# An antibody Fv against a sigma-70 region 4 domain

The surface covered by this antibody Fv consisted mainly of a short loop and the following helix, rich in arginine and lysine. The target was an RNA polymerase sigma-70 region 4 domain-containing protein from an Oscillospiraceae bacterium. All structures and binding outcomes here were computed, and experiments might show something different.

Target sequence: MDKQEQKKQYLSAYLLQEAKIERLKRMIDKNPANEKLYKEYIEKSQKIRTEIEEKISAVDDELLSELLFQKYVFGHTLEQVGYIINYSKRQTERLHRKALEKLIL

Starting binder: VH: QVQLQQSGPELVKPGASVKMSCKASGYTFTDYDIGWVKQRTGQGLEWIGEILTFDGTTYYNEKFKDKATLTADKSSNTAYMQLSSLTSEDSAVYFCARSLTITLDFLAYWGQGTTVTVSS VL: DIELTQSPASLSASVGETVTITCRASGNVNSFLAWYQQKQGKSPQLLVYKASNLADGVPSRFSGSGSGTQYSLKINSLQPEDFGSYYCQHNYDSDPYTFGGGTKLEIK

Backbone model:
Amino acid sequence: MDKQEQKKQYLSAYLLQEAKIERLKRMIDKNPANEKLYKEYIEKSQKIRTEIEEKISAVDDELLSELLFQKYVFGHTLEQVGYIINYSKRQTERLHRKALEKLIL
Amino acid sequence: QVQLQQSGPELVKPGASVKMSCKASGYTFTDYDIGWVKQRTGQGLEWIGEILTFDGTTYYNEKFKDKATLTADKSSNTAYMQLSSLTSEDSAVYFCARSLTITLDFLAYWGQGTTVTVSS
Amino acid sequence: DIELTQSPASLSASVGETVTITCRASGNVNSFLAWYQQKQGKSPQLLVYKASNLADGVPSRFSGSGSGTQYSLKINSLQPEDFGSYYCQHNYDSDPYTFGGGTKLEIK
Repeated sequence: MDKQEQKKQYLSAYLLQEAKIERLKRMIDKNPANEKLYKEYIEKSQKIRTEIEEKISAVDDELLSELLFQKYVFGHTLEQVGYIINYSKRQTERLHRKALEKLIL
Repeated sequence: QVQLQQSGPELVKPGASVKMSCKASGYTFTDYDIGWVKQRTGQGLEWIGEILTFDGTTYYNEKFKDKATLTADKSSNTAYMQLSSLTSEDSAVYFCARSLTITLDFLAYWGQGTTVTVSS
Repeated sequence: DIELTQSPASLSASVGETVTITCRASGNVNSFLAWYQQKQGKSPQLLVYKASNLADGVPSRFSGSGSGTQYSLKINSLQPEDFGSYYCQHNYDSDPYTFGGGTKLEIK
């Protein structure tokens, strides 16, 4: 798995953790006796999201950092990101590759 | 200070190939793009394409897609352009240029140009 | 593809005059437009990027303006070193980035 693909996979975990947290909240409602255990898992998932946000924030370019937030934290497509940051589709694809290169895991 | 030093003039026959170089210094080579521009004598500028030096990703003007091949060597801080199947229409000066910033690929720092002459 | 049409193709002016060169795009380039100066036998030099920002070392007598499809380069109080060719370029659309046809500025 190449370096860019590994970084995409890492960043994609953000929204998976959000889905996991929502599932765990519903599991508390269905089985209140396990609430303590499920809250511990929720806290672990929240820490993973915070770590990902910190890694994106550490990217040494404000535009590239914002691109990664819009794509991986807010779940936008690259086309939608291009609209938000005011770049063409081709430019946004180029900037996405640069953003992943600057990301340090 | 940013510098791009291009290889010397080439005199070549029709049908041959030529590979020219663009050696960069004074900055972190992998942070910036290298663009390539063609200019025939007494004529305007044509954008050939650009290369993202960190991983070799290229973007070409469709007109040049089957004519030009862009590469980069990170270990030597050098970008290359190869022109294939040369004709008299390929006789021109070819410039390399570095992008202005990491994100803006306007052409800020130019090499001196490589003159290619295709003669029968 | 977005095409750039420069006007005029050539221009004669005297030292001290003010000139304006225009660049019209066939579609919106969203201020992703640059101006280059090229003196005969030399490499082009970036003058203006993102429509209105002067590149480092460019004298303040140069200014760029415009938005959408209409852009201009203005040169106040022409100096002898300003004569040469001027090109606009967009880098908004992915294929191809396009140069205008150029404007040759000659001493009158």

Numbering runs sequentially along each chain, without an antibody numbering scheme. Binder residues are marked VH or VL, and unmarked residues belong to the target. Initially, VH lay along the helix from R90 to K102, while VL met N86 through Q91. Each variant was made from, and compared with, the parent sequence, meaning the best design so far.

## Variant 1

Computationally, the binder carrying I to Y at VH position 102 and Y to N at VL position 92 bound more favorably than the starting sequence. In CDR-H3, the tyrosine kept the isoleucine's contacts with K98 and K102, reached L64, and added a hydrogen bond to the K98 backbone. In CDR-L3, the asparagine still lay against Y87 and hydrogen-bonded to the backbone of N86 and S88. These gains may have outweighed the loss of R90 contacts by VL S94 and VL Y97. Both substitutions were carried forward.

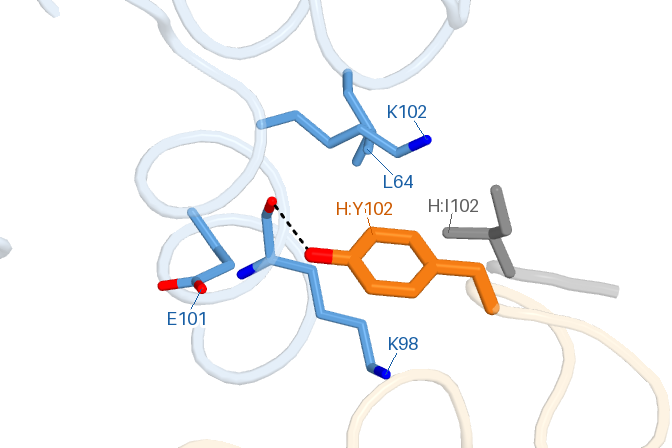
VH I to Y at position 102 is shown with target L64, K98, E101 and K102, with the old side chain gray, the new one orange and target residues blue. Here and below, any dashes link polar atoms that lie close in one sampled model; a bond that most other predictions lack is treated as absent in the text.

## Variant 2

In the model, D to Y at VH position 55 and Y to H at VH position 59 rendered the binder far less sticky. In the parent's CDR-H2, VH D55 formed a salt bridge with R97, while VH Y59 rested on R90 and R94 and hydrogen-bonded to the R94 backbone. The variant could not be placed reliably, so blaming the lost charge or the shorter ring remained conjecture. The parent sequence stayed.

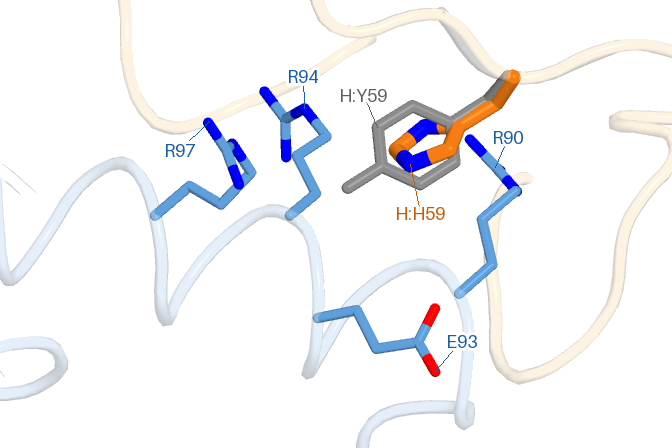
VH Y to H at position 59 is overlaid on the parent's pose beside target R90, R94 and R97.

## Variant 3

The binder bearing D to Q at VH position 55, Y to D at VH position 59 and D to S at VL position 93 was predicted to stick far worse than the parent sequence. VH Q55 touched Q4 instead of pairing with R97, which also lost its hydrogen bond to VH T57. VL S93 only grazed S88 and R90, losing a backbone hydrogen bond. VH D59 gained a salt bridge with R90 but abandoned R94, so a new charge pair apparently could not offset the losses. None was kept.

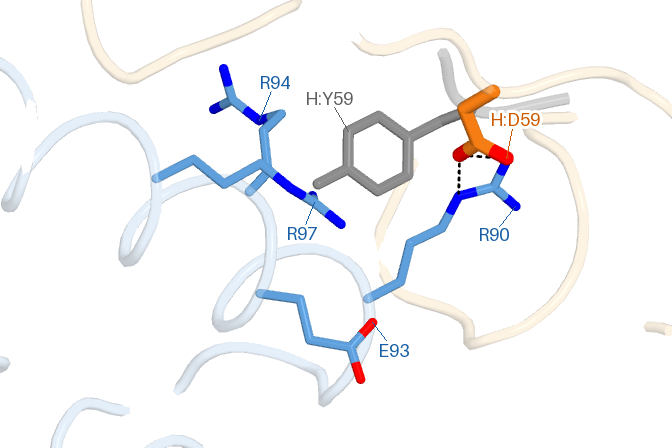
VH Y to D at position 59 appears with target R90, E93, R94 and R97.

## Variant 4

With F to Y at VH position 54 and Y to S at VH position 102, computed binding compared very unfavorably with the parent sequence. VH F54 had covered R97, K98 and E101, and VH Y102 had covered L64, K98 and K102. No dependable complex emerged. Serine probably offered too little surface, although the added hydroxyl at VH position 54 could also have mattered. Both were discarded.

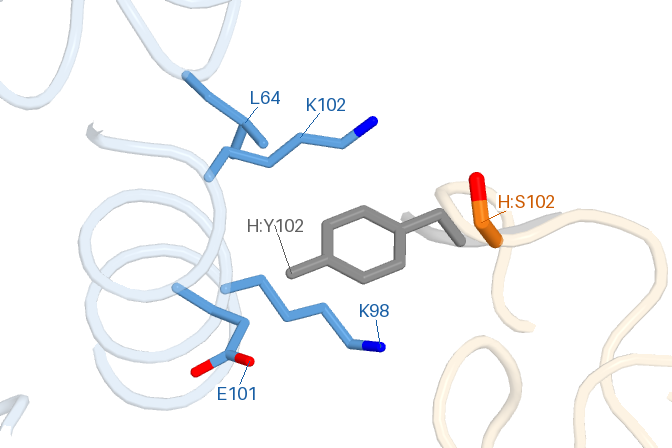
VH Y to S at position 102 is overlaid on the parent's pose near target L64, K98 and K102.

## Variant 5

Changing F to L at VH position 54, Y to L at VH position 59 and F to L at VL position 32 made the modelled binder less sticky. VH L54 left R97 and scarcely reached K98 and E101. VH L59 still packed against R90 and R94 but had no hydroxyl for the backbone hydrogen bond. VL L32, in CDR-L1, retained the Y87 contact. The VH rings therefore seemed the likelier losses, and the parent sequence stood.

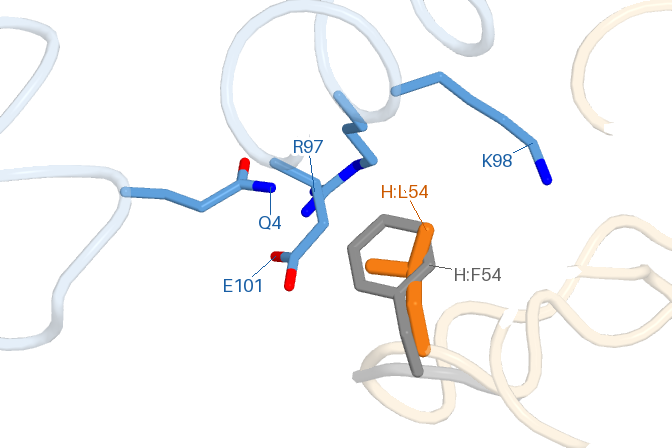
VH F to L at position 54 is drawn with target Q4, R97, K98 and E101.

## Variant 6

The binder bearing Y to D at VH position 59 and T to Y at VH position 103 was expected to stick much worse than the parent sequence. VH T103 had nestled against L64 and L95, with a backbone hydrogen bond to R94. The variant had no trustworthy pose. Tyrosine may have crowded that site, but the loss of VH Y59 was an equally plausible cause. Neither was retained.

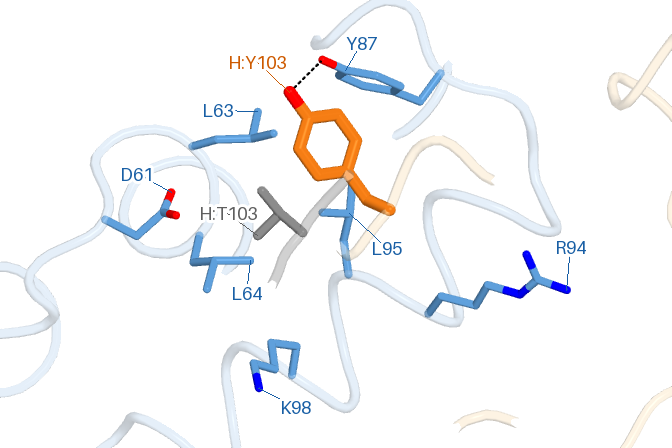
VH T to Y at position 103 is shown near target L64, R94 and L95.

## Variant 7

Computationally, the binder carrying P to Q at VL position 96 and Y to S at VL position 97 bound more favorably than the parent sequence. Neither old residue had a steady target contact, and the new ones only brushed R90. However, framework residue VH W47 now packed against R90, and VL N91 hydrogen-bonded to it. The benefit was probably indirect, with a reshaped CDR-L3 making room for the arginine. This became the parent sequence.

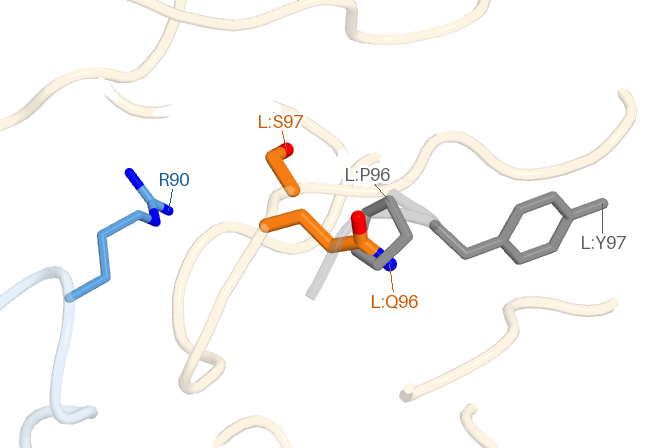
VL P to Q at position 96 and Y to S at position 97 appear near target R90, with the old binder overlaid on the new pose.

## Variant 8

In the prediction, T to S at VH position 101, F to D at VL position 32 and D to P at VL position 95 rendered the binder stickier. The substituted residues explained little: VH position 101 still lacked steady contacts, VL position 95 still skimmed R90, and VL D32 gave up most of the packing on Y87. Nearby, VL N91 and VL D93 gained backbone hydrogen bonds to R90, and VL N30 bonded to the N86 backbone. Proline may have steadied CDR-L3, though no variant isolated it. All three were carried forward.

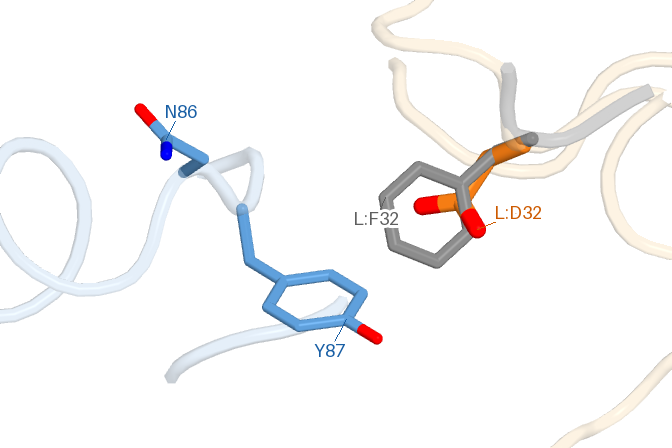
VL F to D at position 32 is shown beside target N86 and Y87.

## Variant 9

The binder bearing T to N at VH position 57 and D to N at VH position 105 was predicted to stick worse than the parent sequence. VH N57 touched R97 without the former hydrogen bond. VH N105 kept its contacts with Q91 and R94 but, being neutral, lost the salt bridges to R90 and R94. The bridge from VH E50 to R90 also vanished. Charge seemed to matter here beyond shape, and the parent sequence remained.

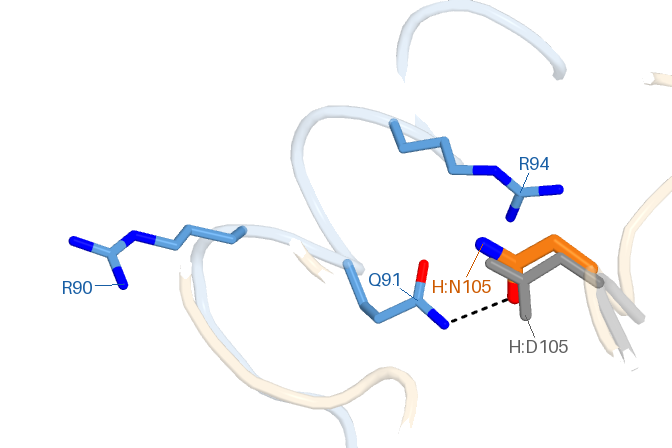
VH D to N at position 105 appears with target R90, Q91 and R94.

## Variant 10

With Y to I at VH position 59 and S to H at VL position 94, computed binding was far less favorable than the parent's. The isoleucine hardly reached R90 or R94, where tyrosine had supplied packing and a hydrogen bond. VL H94 kept contact with R90 but not K89, and VL N92 lost its hold on N86 and Y87. A new salt bridge from VH E50 to R94 apparently did not compensate. Both substitutions were dropped.

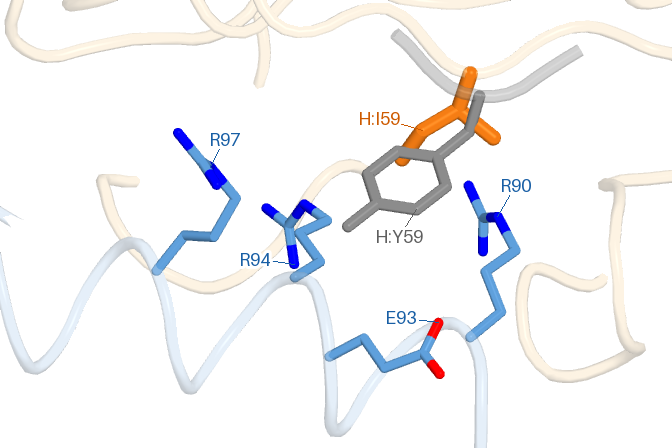
VH Y to I at position 59 is drawn with target R90, E93, R94 and R97.

## Variant 11

Changing Y to W at VH position 102 and L to D at VH position 104 made the modelled binder stickier. Tryptophan preserved the hydrogen bonds to K98 and packed along K98, E101 and K102, giving up L64. VH D104 only grazed R94, much as the leucine had. The broader ring may have covered the long side chains better, or the added negative charge may have suited the basic surface. The pair entered the parent sequence.

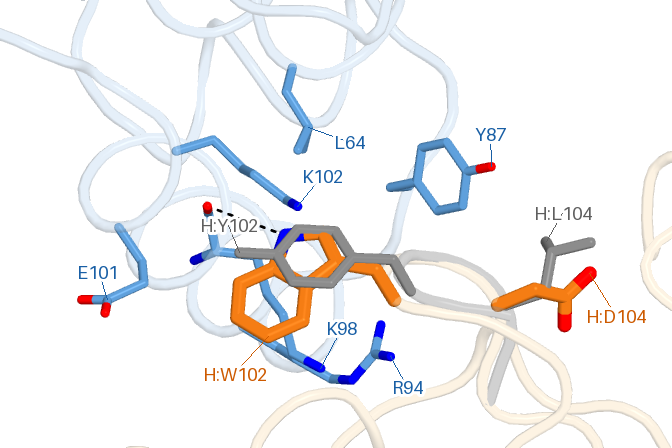
VH Y to W at position 102 and L to D at position 104 are shown near target R94, K98, E101 and K102.

## Variant 12

The binder bearing D to Q at VH position 33 and L to Y at VH position 52 was expected to stick far worse than the parent sequence. VH D33, in CDR-H1, had formed salt bridges with R94 and K98, and VH L52 had packed against the same pair. The variant's position on the target was uncertain, leaving lost charge and added bulk as possible causes. Neither substitution was kept.

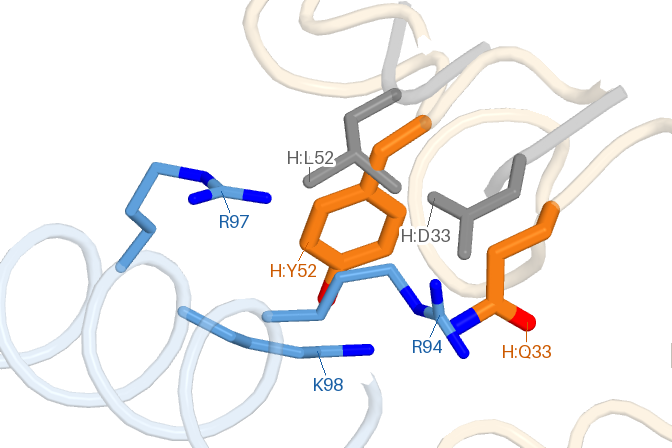
VH D to Q at position 33 and L to Y at position 52 appear with target R94, R97 and K98.

## Variant 13

Computationally, the binder carrying D to P at VH position 33 and W to L at VH position 102 bound much less favorably than the parent sequence. Again no reliable pose was found. Proline could not replace the salt bridges to R94 and K98, and leucine offered less surface than tryptophan. Since the similar isoleucine had served at VH position 102 initially, the lost aspartate was the stronger suspect. The parent sequence was unchanged.

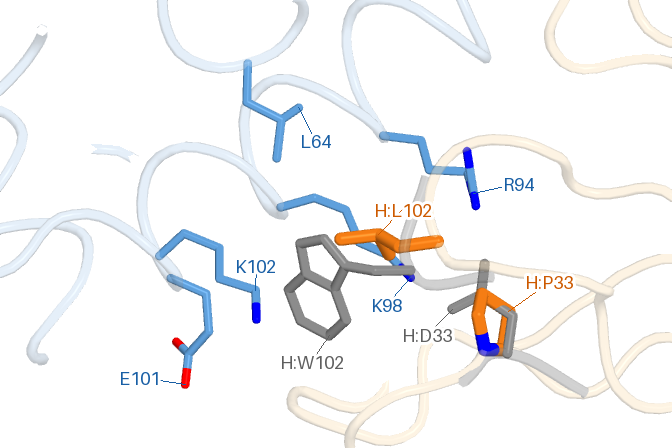
VH D to P at position 33 and W to L at position 102 are overlaid on the parent's pose near target R94, K98 and K102.

## Variant 14

In the model, L to Q at VH position 52 and F to D at VH position 54 rendered the binder far less sticky. VH Q52 kept touching R94 and hydrogen-bonded to R97, while VH D54 traded packing along the helix for salt bridges with R94 and K98. The binder shifted, separating VH D33 from K98 and VH Y59 from R94. Even this basic surface seemed to need nonpolar partners for its side chains' hydrocarbon stems. The variant was set aside.

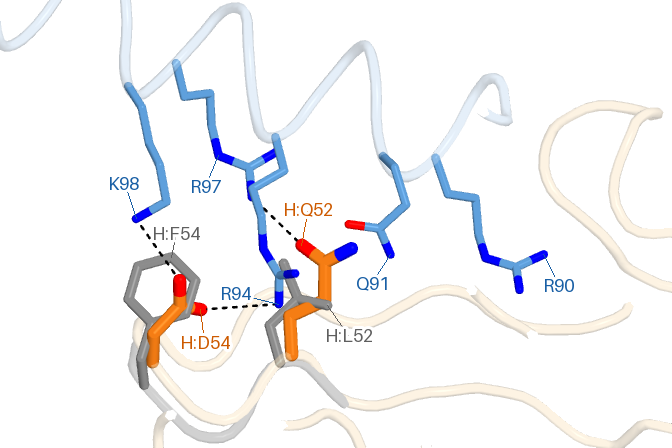
VH L to Q at position 52 and F to D at position 54 appear near target R94, R97 and K98, with the old binder overlaid on the new pose.

## Variant 15

The binder bearing N to Y at VL position 92 and S to W at VL position 94 was predicted to stick far worse than the parent sequence. The restored tyrosine packed against N86 and Y87 but lost the asparagine's hydrogen bonds to N86 and S88. The tryptophan lay across R90, Q91 and R94, while hydrogen bonds to R90 from VL positions 91 and 94 disappeared. Extra bulk appeared a poor exchange for that polar network, and neither was retained.

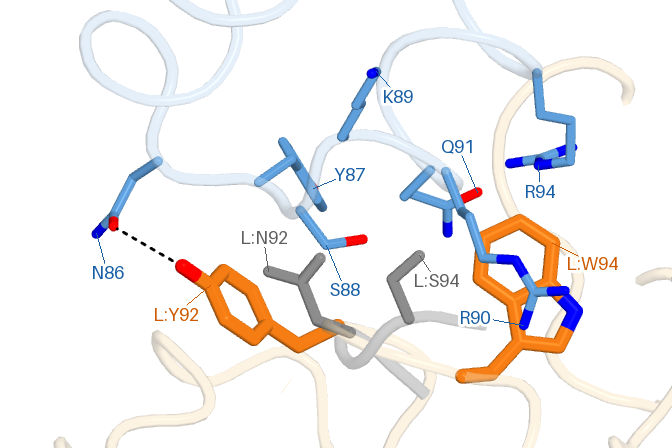
VL N to Y at position 92 and S to W at position 94 are shown with target N86, Y87, S88, R90 and R94.

## Variant 16

With D to T at VH position 105 and N to H at VL position 92, computed binding compared very unfavorably with the parent sequence. VH T105 still touched R94 but lost both salt bridges and the Q91 hydrogen bond. VL H92 only skimmed the loop that asparagine had hydrogen-bonded. Either loss could have contributed, and the parent sequence stayed.

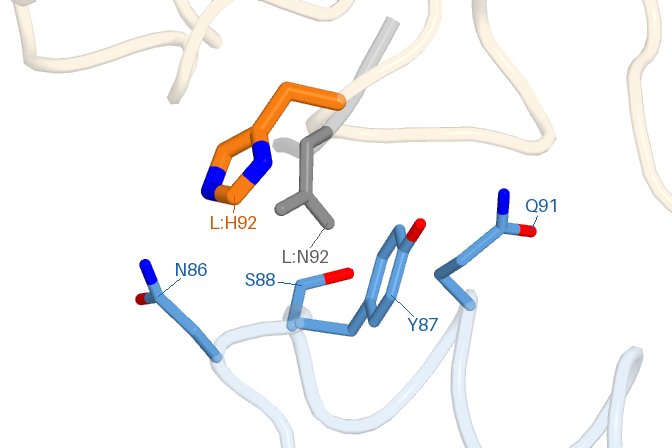
VL N to H at position 92 is drawn with target N86, Y87, S88 and Q91.

## What the predictions favored

Variant 11 was the best overall, combining the substitutions retained from variants 1, 7, 8 and 11. It had a confidently modelled interface and was predicted to bind far better than the starting design.

Final binder: VH: QVQLQQSGPELVKPGASVKMSCKASGYTFTDYDIGWVKQRTGQGLEWIGEILTFDGTTYYNEKFKDKATLTADKSSNTAYMQLSSLTSEDSAVYFCARSLSWTDDFLAYWGQGTTVTVSS VL: DIELTQSPASLSASVGETVTITCRASGNVNSDLAWYQQKQGKSPQLLVYKASNLADGVPSRFSGSGSGTQYSLKINSLQPEDFGSYYCQHNNDSPQSTFGGGTKLEIK

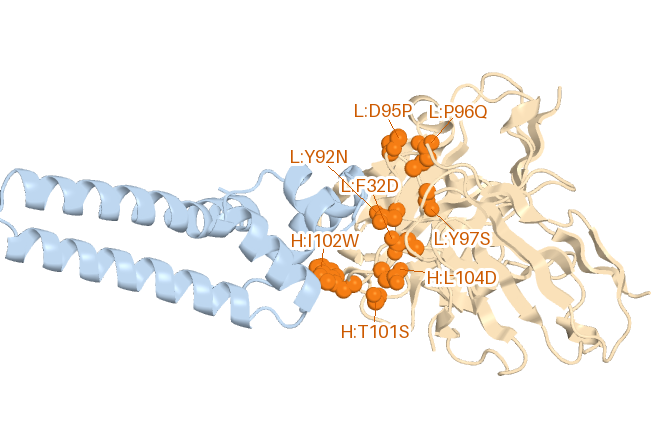
The final complex shows the target in pale blue, the binder in pale orange and side chains that differ from the start as orange spheres.

Because substitutions always came in groups, preferences at single positions remained inferences. The predictions favored acidic residues at VH positions 33, 50, 55 and 105, facing R90, R94, R97 and K98. Between these charges they favored packing by VH L52, VH F54 and VH Y59, a large aromatic ring at VH position 102, and a compact VH T103 against L64 and L95. In CDR-L3, they favored asparagine at VL position 92 for the N86 to S88 loop, and serines at VL positions 94 and 97, where the surrounding backbone could hydrogen-bond to R90.

The changes to avoid, according to these models, were neutralizing VH D33, D55 or D105, replacing VH Y59, trading the nonpolar CDR-H2 contacts for polar ones, and putting bulky rings at VL positions 92 and 94.